Side-chain swaps in an antibody Fv against swinepox virus deoxyuridine 5'-triphosphate nucleotidohydrolase

Target sequence: MSLYVKCVKLSNNAIIPNRSMSGSAGYDLYSAYSYTVKPYNRILVRTDICLMIPDKCYGRISPRSGLSLNYNIDIGGGVIDSDYRGEIGIVFINNGCSDFNIKVGDRIAQIIFERVEYPIMEEVKCLEDTERGNSGFGSSGM

Starting Fv, numbered sequentially along each chain: VH: QVQLVQSGAEVKKPGASVKVSCKAFGYLFLAYSIHWVRQAPGQGLEWVGWINTLDGKTNYAQKFQGRVTMTRDTSISTAYMELSRLRSDDTAVYYCAREDDLPGSLDIWGQGTMVTVSS VL: DIQMTQSPSSVSASVGDRVTIACRASESVYIKLNWYQQRPGKAPQLLIYAATNLESGVPSRFSGSGSGTDFTLTINSLQPEDFATYYCQQDLGDPRTFGGGTKLEIK

In silico complex, binder last:
């Protein structure tokens, strides 16, 4: 059964997210406007798109590895719920020491569509033991 | 200086394989994908595929599926393209080119490697 | 696959002329359209990216225009060094397809 994400463009500058045939996990997100992001600052980059994400999925906006590696770019927030119908905005963080210039049509982030479960939280007094026990972070556990 | 330097010309017989290298200088190799584009004598440019230098993932034009393999050695900032089962219509100049991560254009090109396939 | 069609396939012009080269995509590529110059015996060089942006170091006599499916490269006041073949290329999706090229010859 094919899974669809419906996308609406809000302007002629908008570009529909797409995934290269490279096996990349994410769909490219494109800037609809130009920006200069000062060192150590963040801005909201507008995409001029809206998405309808399927039930039991969410969209996760994440950094593109090249931008992170080369320019110290990071992405803030980035959870897009399946019932969200507003414009997709990218919290773009410049952790570099130089101005970062964005132009219309630049691939400045990606969105990954992930399945998610909504368990009922059940409070208990203690947890059942496992072979791992309490061996987690802070021990040799990986 | 940002540049891509390719290995030298090759003469091959039909049925053989060729491996072309593309060494990157002056930039962070892992941050940019490398594309391969070929040009037969007197003809236009033909996209062969790309390799993501960070994770090694590849995408090839359908025409080359099963015959081309792109690899990289991150320790020496070098990408490779290997084309097998060569035939005379594989005679071309093979270019490597760097993809500008933001717009996606090919902003830095190697000098090209002539591969001649003849009996 | 997105097909890119260039016209004309060749053009002869004089130094000082204004030259226009067309590129058409088989489906919308938005502004994801690049222009490359290839001088005889040399590798291609990027001239224009995202339809209209000049690559660093490219003379201002070059300009690009268009969006969607129809694009134009313009050279205002042709110079002798502009003798070359010009290629458009879409980078919206894979395969990254090129136009067939336009050979510019100086009269």
């Amino acid at each position: 059964m094919s899974l669809y994400v419906k996308c609406v463009k809000l302007s002629n500058n908008a570009i529909i997210p797409n995934r290269s045939m490279s096996g990349s996990a994410g769909y490219d997100l494109y800037s609809a406007y130009s920006y200069t992001v000062k060192p150590y600052n963040r801005i909201l980059v507008r995409t001029d798109i809206c998405l309808m994400i399927p039930d039991k999925c969410y969209g996760r906006i994440s950094p593109r590895s090249g931008l992170s590696l080369n320019y110290n770019i990071d992405i803030g927030g980035g959870v897009i719920d399946s019932d969200y119908r507003g414009e997709i905005g990218i919290v773009f963080i410049n952790n570099g020491c130089s101005d970062f210039n964005i132009k219309v049509g630049d691939r400045i982030a990606q969105i990954i569509f992930e399945r998610v479960e909504y368990p009922i939280m059940e409070e208990v007094k203690c947890l059942e033991d496992t072979e791992r026990g309490n061996s987690g972070f802070g021990s040799s556990g990986m | 200086q940002v540049q891509l330097v390719q290995s030298g010309a090759e003469v091959k017989k039909p049925g053989a394989s060729v491996k072309v290298s593309c060494k990157a200088f002056g930039y962070l190799f892992l941050a940019y994908s490398i594309h391969w584009v070929r040009q037969a004598p007197g003809q236009g440019l033909e996209w062969v595929g790309w390799i993501n230098t960070l994770d090694g993932k590849t995408n090839y034009a359908q025409k080359f599926q099963g015959r081309v393999t792109m690899t990289r050695d991150t320790s020496i900032s070098t990408a490779y393209m290997e084309l097998s089962r060569l035939r005379s219509d594989d005679t071309a100049v093979y270019y490597c080119a760097r993809e500008d991560d933001l717009p996606g254009s090919l902003d830095i090109w190697g000098q090209g490697t002539m591969v001649t396939v003849s009996s | 696959d997105i097909q890119m069609t260039q016209s004309p396939s060749s053009v002869s012009a004089s130094v000082g002329d204004r030259v226009t080269i067309a590129c058409r995509a088989s489906e919308s590529v938005y502004i994801k359209l690049n222009w490359y110059q290839q001088r005889p015996g040399k590798a291609p060089q990027l001239l224009i990216y995202a339809a209209t942006n000049l690559e660093s170091g490219v003379p201002s006599r070059f300009s690009g225009s268009g969006s969607g499916t129809d694009f134009t490269l313009t050279i205002n006041s042709l110079q002798p060094e502009d003798f070359a073949t010009y290629y458009c290329q879409q980078d919206l999706g894979d395969p990254r397809t090129f136009g067939g090229g336009t050979k510019l010859e100086i009269k």

All structures and outcomes are computed rather than measured, with each effect drawn from a comparison of predicted interfaces.

1. Light p.Leu92Phe replaces a CDR-L3 leucine whose backbone hydrogen-bonds to target Asn18. The variant outperforms the starting design in silico and becomes the incumbent. Phe92 keeps that bond and lies against target Ile15, Ile16 and Asn18, while light Ile31 also reaches Ile15. The broad ring probably covers a hydrophobic patch that leucine leaves exposed.

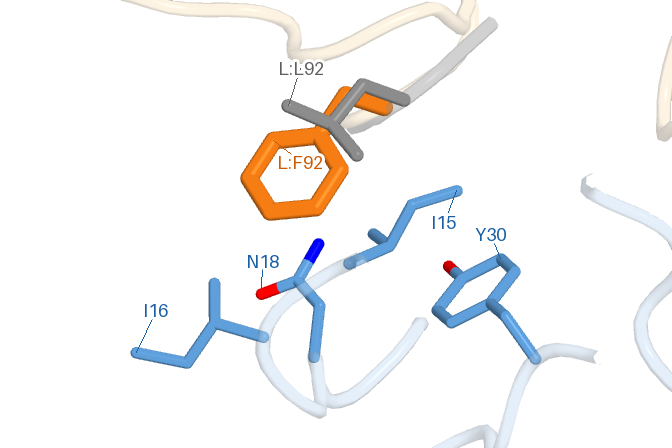
Light p.Leu92Phe, with the old side chain gray, the new one orange, and target Ile15, Ile16, Asn18 and Tyr30 blue. These views use one predicted model apiece and draw its polar contacts as dashes; the discussion ignores those that don't recur across predictions.

2. Heavy p.Leu102Arg alters a CDR-H3 residue that touches target Leu67, Phe100 and Asp106 and pairs backbone to backbone with Arg107. Predicted binding is essentially unchanged, and the incumbent stays. Arg102 trades Leu67 for a hydrogen bond to the backbone of target Asn101. The Arg107 pairing survives and may matter more than the side chain.

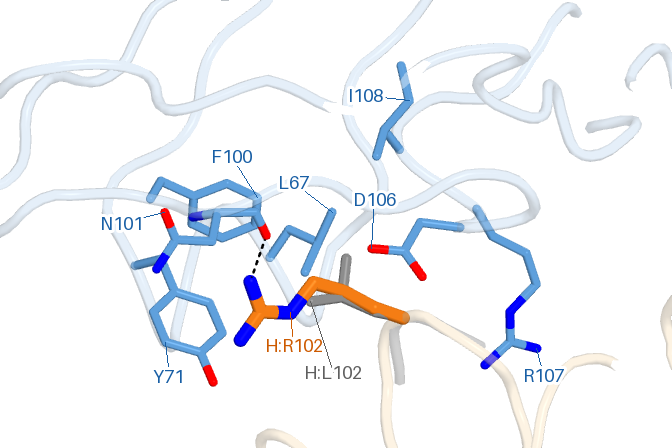
Heavy p.Leu102Arg among target Leu67, Phe100, Asn101, Asp106 and Arg107.

3. Heavy p.Asp101Glu and p.Ser105Thr are combined in CDR-H3. Asp101 forms a salt bridge with target Arg64 and hydrogen bonds with Leu67 and Arg107; Ser105 has no lasting contact. The pair underperforms in silico and is dropped. Glu101 keeps the bridge and presses against target Gly66 and Leu67, Thr105 stays unengaged, and heavy Asp100 loses its backbone bond to Arg107. The longer acid may displace the loop, but neither swap is isolated.

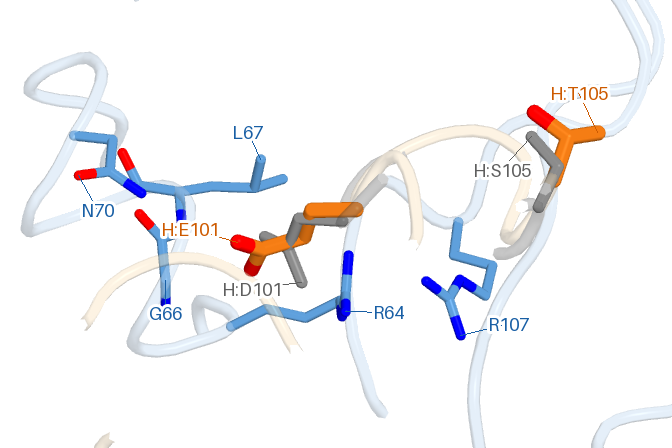
Heavy p.Asp101Glu and p.Ser105Thr with target Arg64, Gly66, Leu67 and Arg107.

4. Light p.Ala50Phe enlarges a CDR-L2 residue that grazes target Val104. Predicted binding is weaker, so alanine stays. Phe50 meets target Gly105 and Asp106, but light Lys32 loses its bond to Gly105, and light Ile31 and Phe92 leave target Ile15 and Ile16, respectively. The ring seems to crowd out its neighbours' contacts.

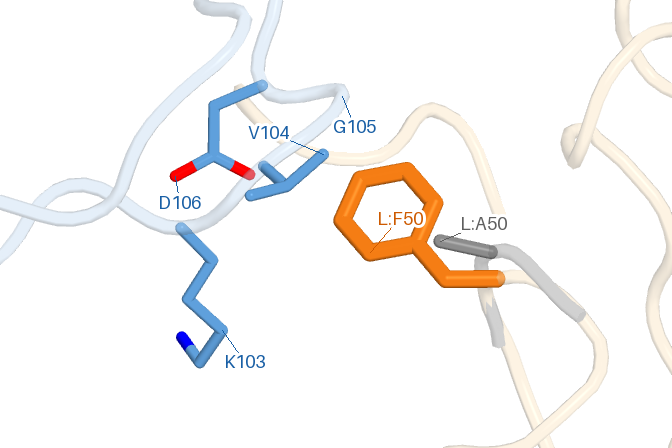
Light p.Ala50Phe beside target Lys103, Val104, Gly105 and Asp106.

5. Heavy p.Phe29Lys changes a CDR-H1 residue with no persistent target contact. The swap is predicted to strengthen binding and joins the incumbent. Lys29 rests against target Asn70 and Tyr71. Heavy Ala31 gains a backbone bond to Asn70, and heavy Asp101 bonds to both residues while losing its bridge to target Arg64. Lysine's flexible chain and polar tip may help the loops settle against this helix.

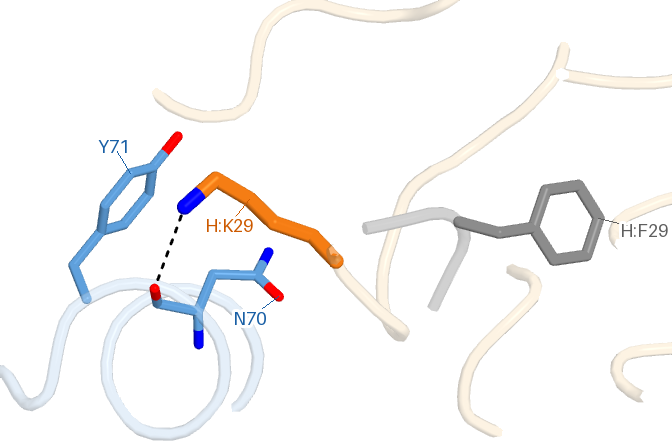
Heavy p.Phe29Lys near target Asn70 and Tyr71, with the old binder overlaid on the new pose.

6. Heavy p.Lys57Tyr replaces a CDR-H2 lysine that skims target Gly23. The variant performs about as well in silico and is not adopted. Tyr57 contacts and hydrogen-bonds to target Ser22 and Gly23, while light Lys32 loses its bond to target Gly105. Gain and loss may cancel.

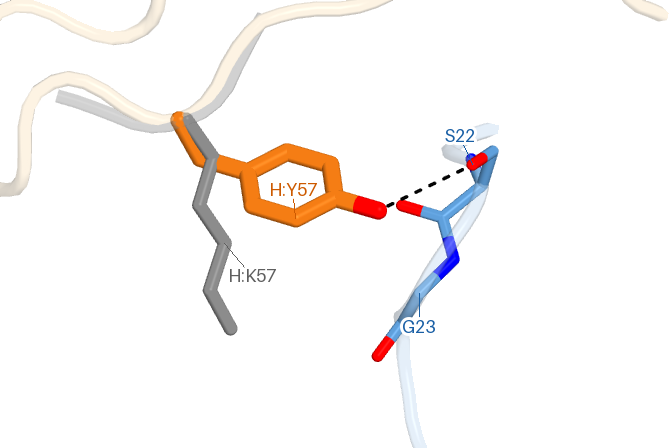
Heavy p.Lys57Tyr beside target Ser22 and Gly23.

7. Light p.Phe92Thr removes the ring lying over target Ile15, Ile16 and Asn18. This is predicted to weaken binding, and phenylalanine is retained. Thr92 keeps only the backbone bond to Asn18, as leucine did, which suggests that the ring's hydrophobic coverage supplies the advantage.

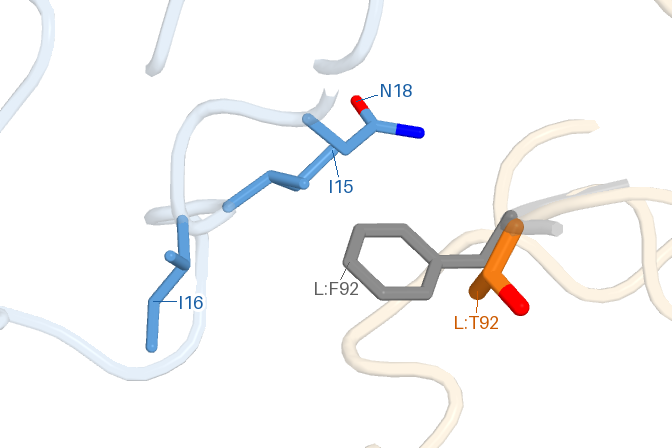
Light p.Phe92Thr with target Ile15, Ile16 and Asn18.

8. Heavy p.Pro103Asn changes a CDR-H3 proline in faint contact with target Gly105, Asp106 and Arg107. Predicted binding holds steady, leaving the incumbent in place. Asn103 merely brushes Asp106, so this side chain probably contributes little.

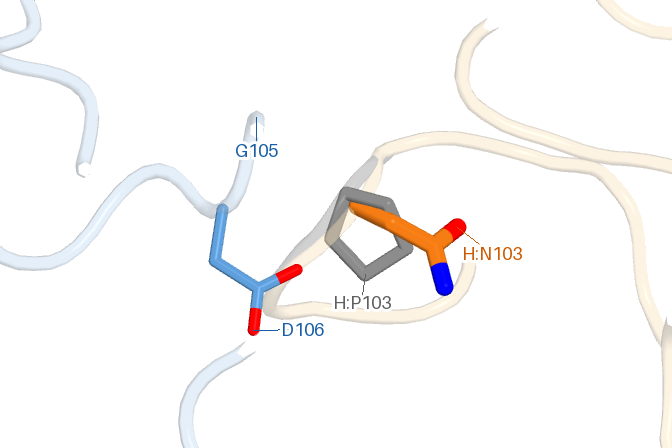
Heavy p.Pro103Asn near target Gly105 and Asp106.

9. Heavy p.Ala31Tyr enlarges a CDR-H1 residue whose backbone bonds to target Asn70. In silico the variant is about level with the incumbent, which stays. Tyr31 preserves the bond and reaches target Ser65 and Gly66, small residues that may offer a ring little hydrophobic surface.

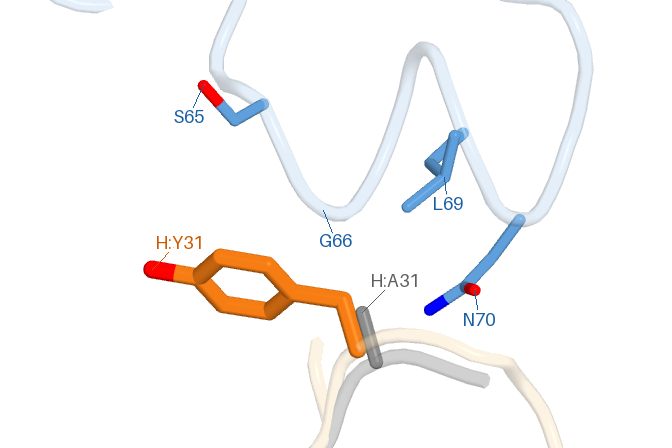
Heavy p.Ala31Tyr with target Ser65, Gly66, Leu69 and Asn70.

10. Heavy p.Pro103Arg puts a charge where proline lightly meets target Gly105, Asp106 and Arg107. No clear change in binding is predicted, and the swap is set aside. Arg103 only grazes Asp106. Heavy Asp101 exchanges hydrogen bonds to target Asn70 and Tyr71 for salt bridges to Arg64 and Arg107, apparently an even trade.

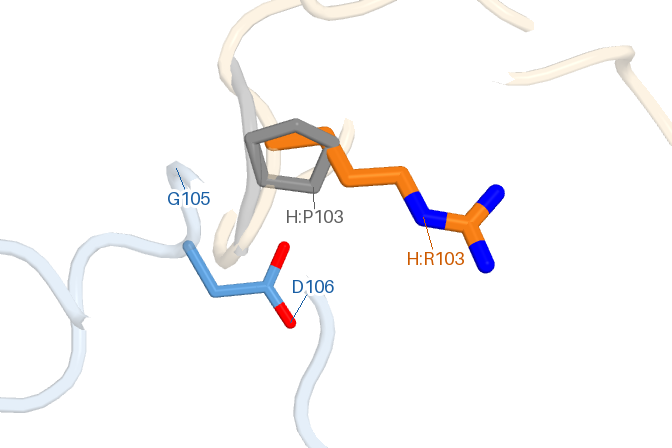
Heavy p.Pro103Arg near target Gly105 and Asp106.

11. Heavy p.Asp100Gln and p.Gly104Glu alter CDR-H3 around target Arg107, which Asp100 bonds through its backbone and Gly104 just reaches. Predicted binding is far weaker, and both are discarded. Glu104 forms a salt bridge with Arg107, but Gln100 disengages and heavy Asp101 loses its backbone bonds to target Arg64 and Arg107. The loop's shape probably suffers, though either swap could be responsible.

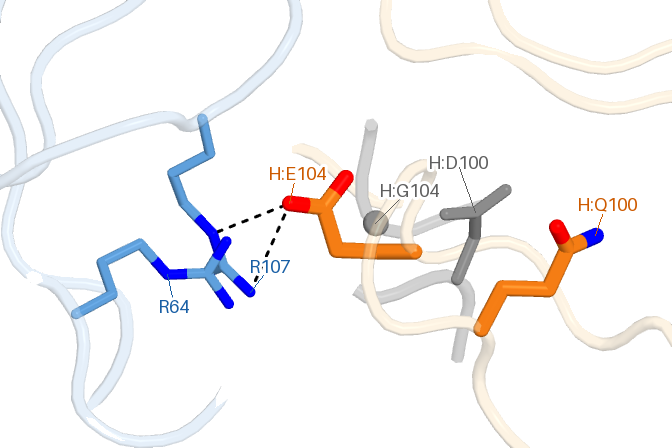
Heavy p.Asp100Gln and p.Gly104Glu with target Arg64 and Arg107.

12. Heavy p.Leu102Pro and p.Pro103Ser move the CDR-H3 proline one place earlier. Leu102 contacts target Leu67, Phe100, Asp106 and Arg107, whereas Pro103 is peripheral. The pair slightly outperforms the incumbent in silico and is carried forward. Pro102 gives up Phe100 but keeps the backbone pairing with Arg107, and Ser103 remains marginal. Heavy Asp101 regains its bridge to target Arg64 and nestles against Gly66 and Leu67, releasing Asn70 and Tyr71. The loop may be better braced, but neither swap can be credited alone.

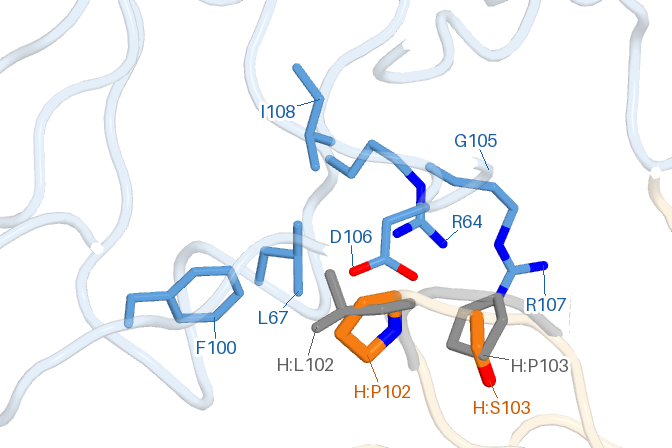
Heavy p.Leu102Pro and p.Pro103Ser among target Arg64, Leu67, Phe100, Asp106 and Arg107.

13. Heavy p.Leu30Ile changes a CDR-H1 residue that leans on target Leu69 and bonds through its backbone to Asn70. Predicted binding is similar, so leucine remains. Ile30 reproduces both contacts, suggesting that either aliphatic shape fits.

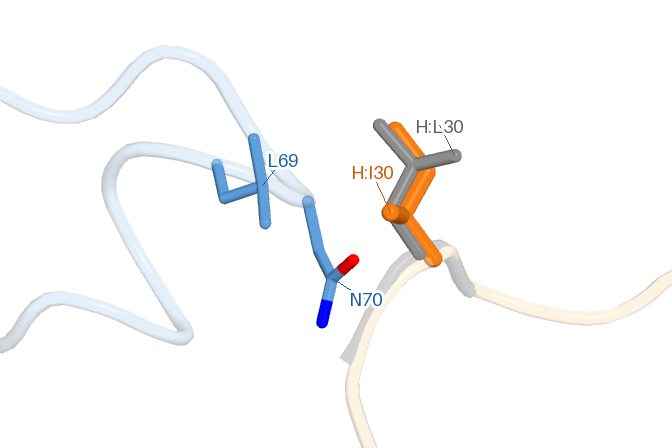
Heavy p.Leu30Ile beside target Leu69 and Asn70.

14. Heavy p.Pro102Trp accompanies light p.Asn53Phe in CDR-L2. Pro102 contacts target Leu67, Asp106 and Arg107, and Asn53 hydrogen-bonds to the backbone of target Val104. The combination underperforms in silico and is not kept. Trp102 additionally reaches target Tyr71, Ile73, Phe92, Phe100 and Ile108, while Phe53 touches Val104 without the bond. Heavy Lys29 and Leu30 lose contacts at target Leu69 and Asn70. Tryptophan may push CDR-H1 away, or the missing light-chain bond may be costly; the trial cannot separate these.

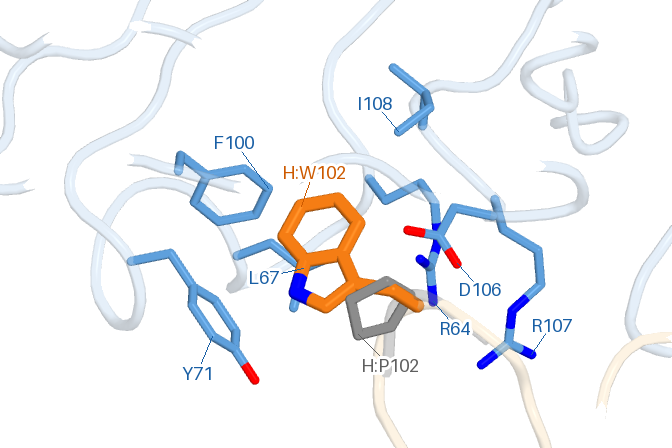
Heavy p.Pro102Trp among target Leu67, Tyr71, Phe100, Asp106, Arg107 and Ile108.

15. Heavy p.Pro102Gln replaces the proline that meets target Leu67 and Asp106 and pairs with the Arg107 backbone. The variant roughly ties in silico and does not displace the incumbent. Gln102 leaves Leu67, touches target Phe100 and hydrogen-bonds to Asp106 and the Asn101 backbone. The retained Arg107 pairing again may explain the tolerance.

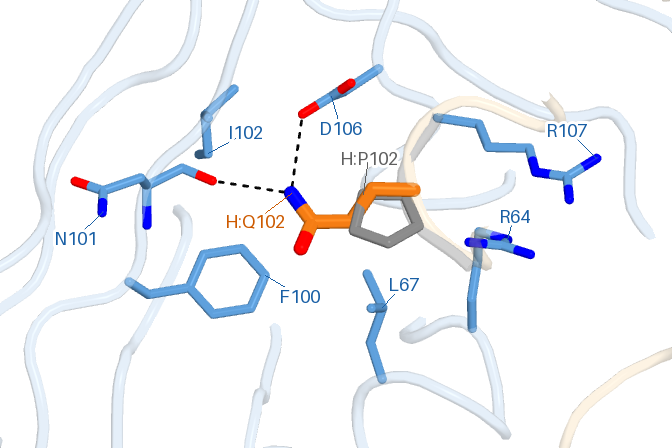
Heavy p.Pro102Gln with target Leu67, Phe100, Asn101, Asp106 and Arg107.

16. Light p.Ala50Thr adds a branched side chain where alanine skirts target Val104 and Gly105. The swap is predicted to weaken binding and is rejected. Thr50 gains no firm contact, while heavy Lys57, Asp101 and Pro102 lose their packing against target Met21, Gly66 and Leu67, respectively. Local contacts do not explain the result, though extra bulk may shift the Fv, as suspected for phenylalanine.

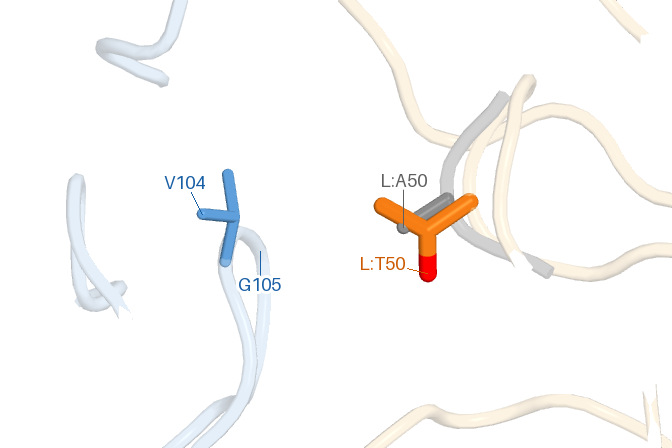
Light p.Ala50Thr beside target Val104 and Gly105.

The best design is the incumbent from trial 12, carrying light p.Leu92Phe and heavy p.Phe29Lys, p.Leu102Pro and p.Pro103Ser. It far outperforms the starting design in silico, and its interface is predicted with confidence.

Final sequence: VH: QVQLVQSGAEVKKPGASVKVSCKAFGYLKLAYSIHWVRQAPGQGLEWVGWINTLDGKTNYAQKFQGRVTMTRDTSISTAYMELSRLRSDDTAVYYCAREDDPSGSLDIWGQGTMVTVSS VL: DIQMTQSPSSVSASVGDRVTIACRASESVYIKLNWYQQRPGKAPQLLIYAATNLESGVPSRFSGSGSGTDFTLTINSLQPEDFATYYCQQDFGDPRTFGGGTKLEIK

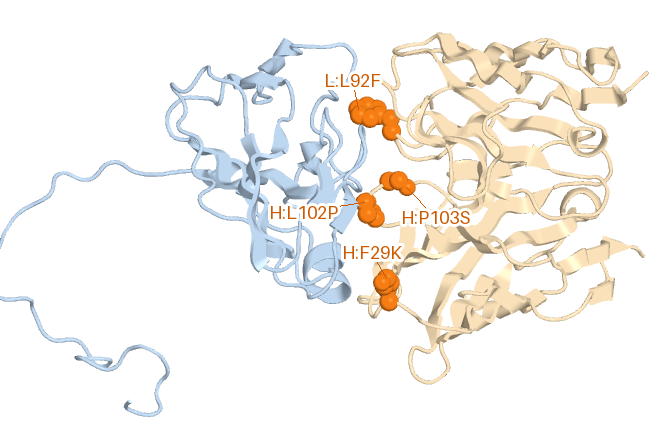
The final complex, with the target pale blue, the binder pale orange and side chains that differ from the start as orange spheres.

The predictions favor a CDR-H3 that presents acids and backbone hydrogen bonds to the target's arginines: heavy Glu99 to Arg107, heavy Asp101 to Arg64 and Arg107, and the backbone of heavy 100 to 102 to Arg107. They also favor an aromatic ring at light 92 over target Ile15 and Ile16, lysine at heavy 29 against target Asn70 and Tyr71, and a small alanine at light 50. Leucine or isoleucine serves at heavy 30 against target Leu69. Heavy 102 and 103 accept varied side chains, with a slight preference for proline followed by serine, while tyrosine at heavy 31 or 57 adds contacts without predicted benefit.

The predictions disfavor enlarging light 50 or losing the ring at light 92. They also disfavor heavy Glu101 with Thr105, heavy Trp102 with light Phe53, and especially heavy Gln100 with Glu104, each tested only as a pair. On this surface, a new contact seems worth little if it disturbs those already in place.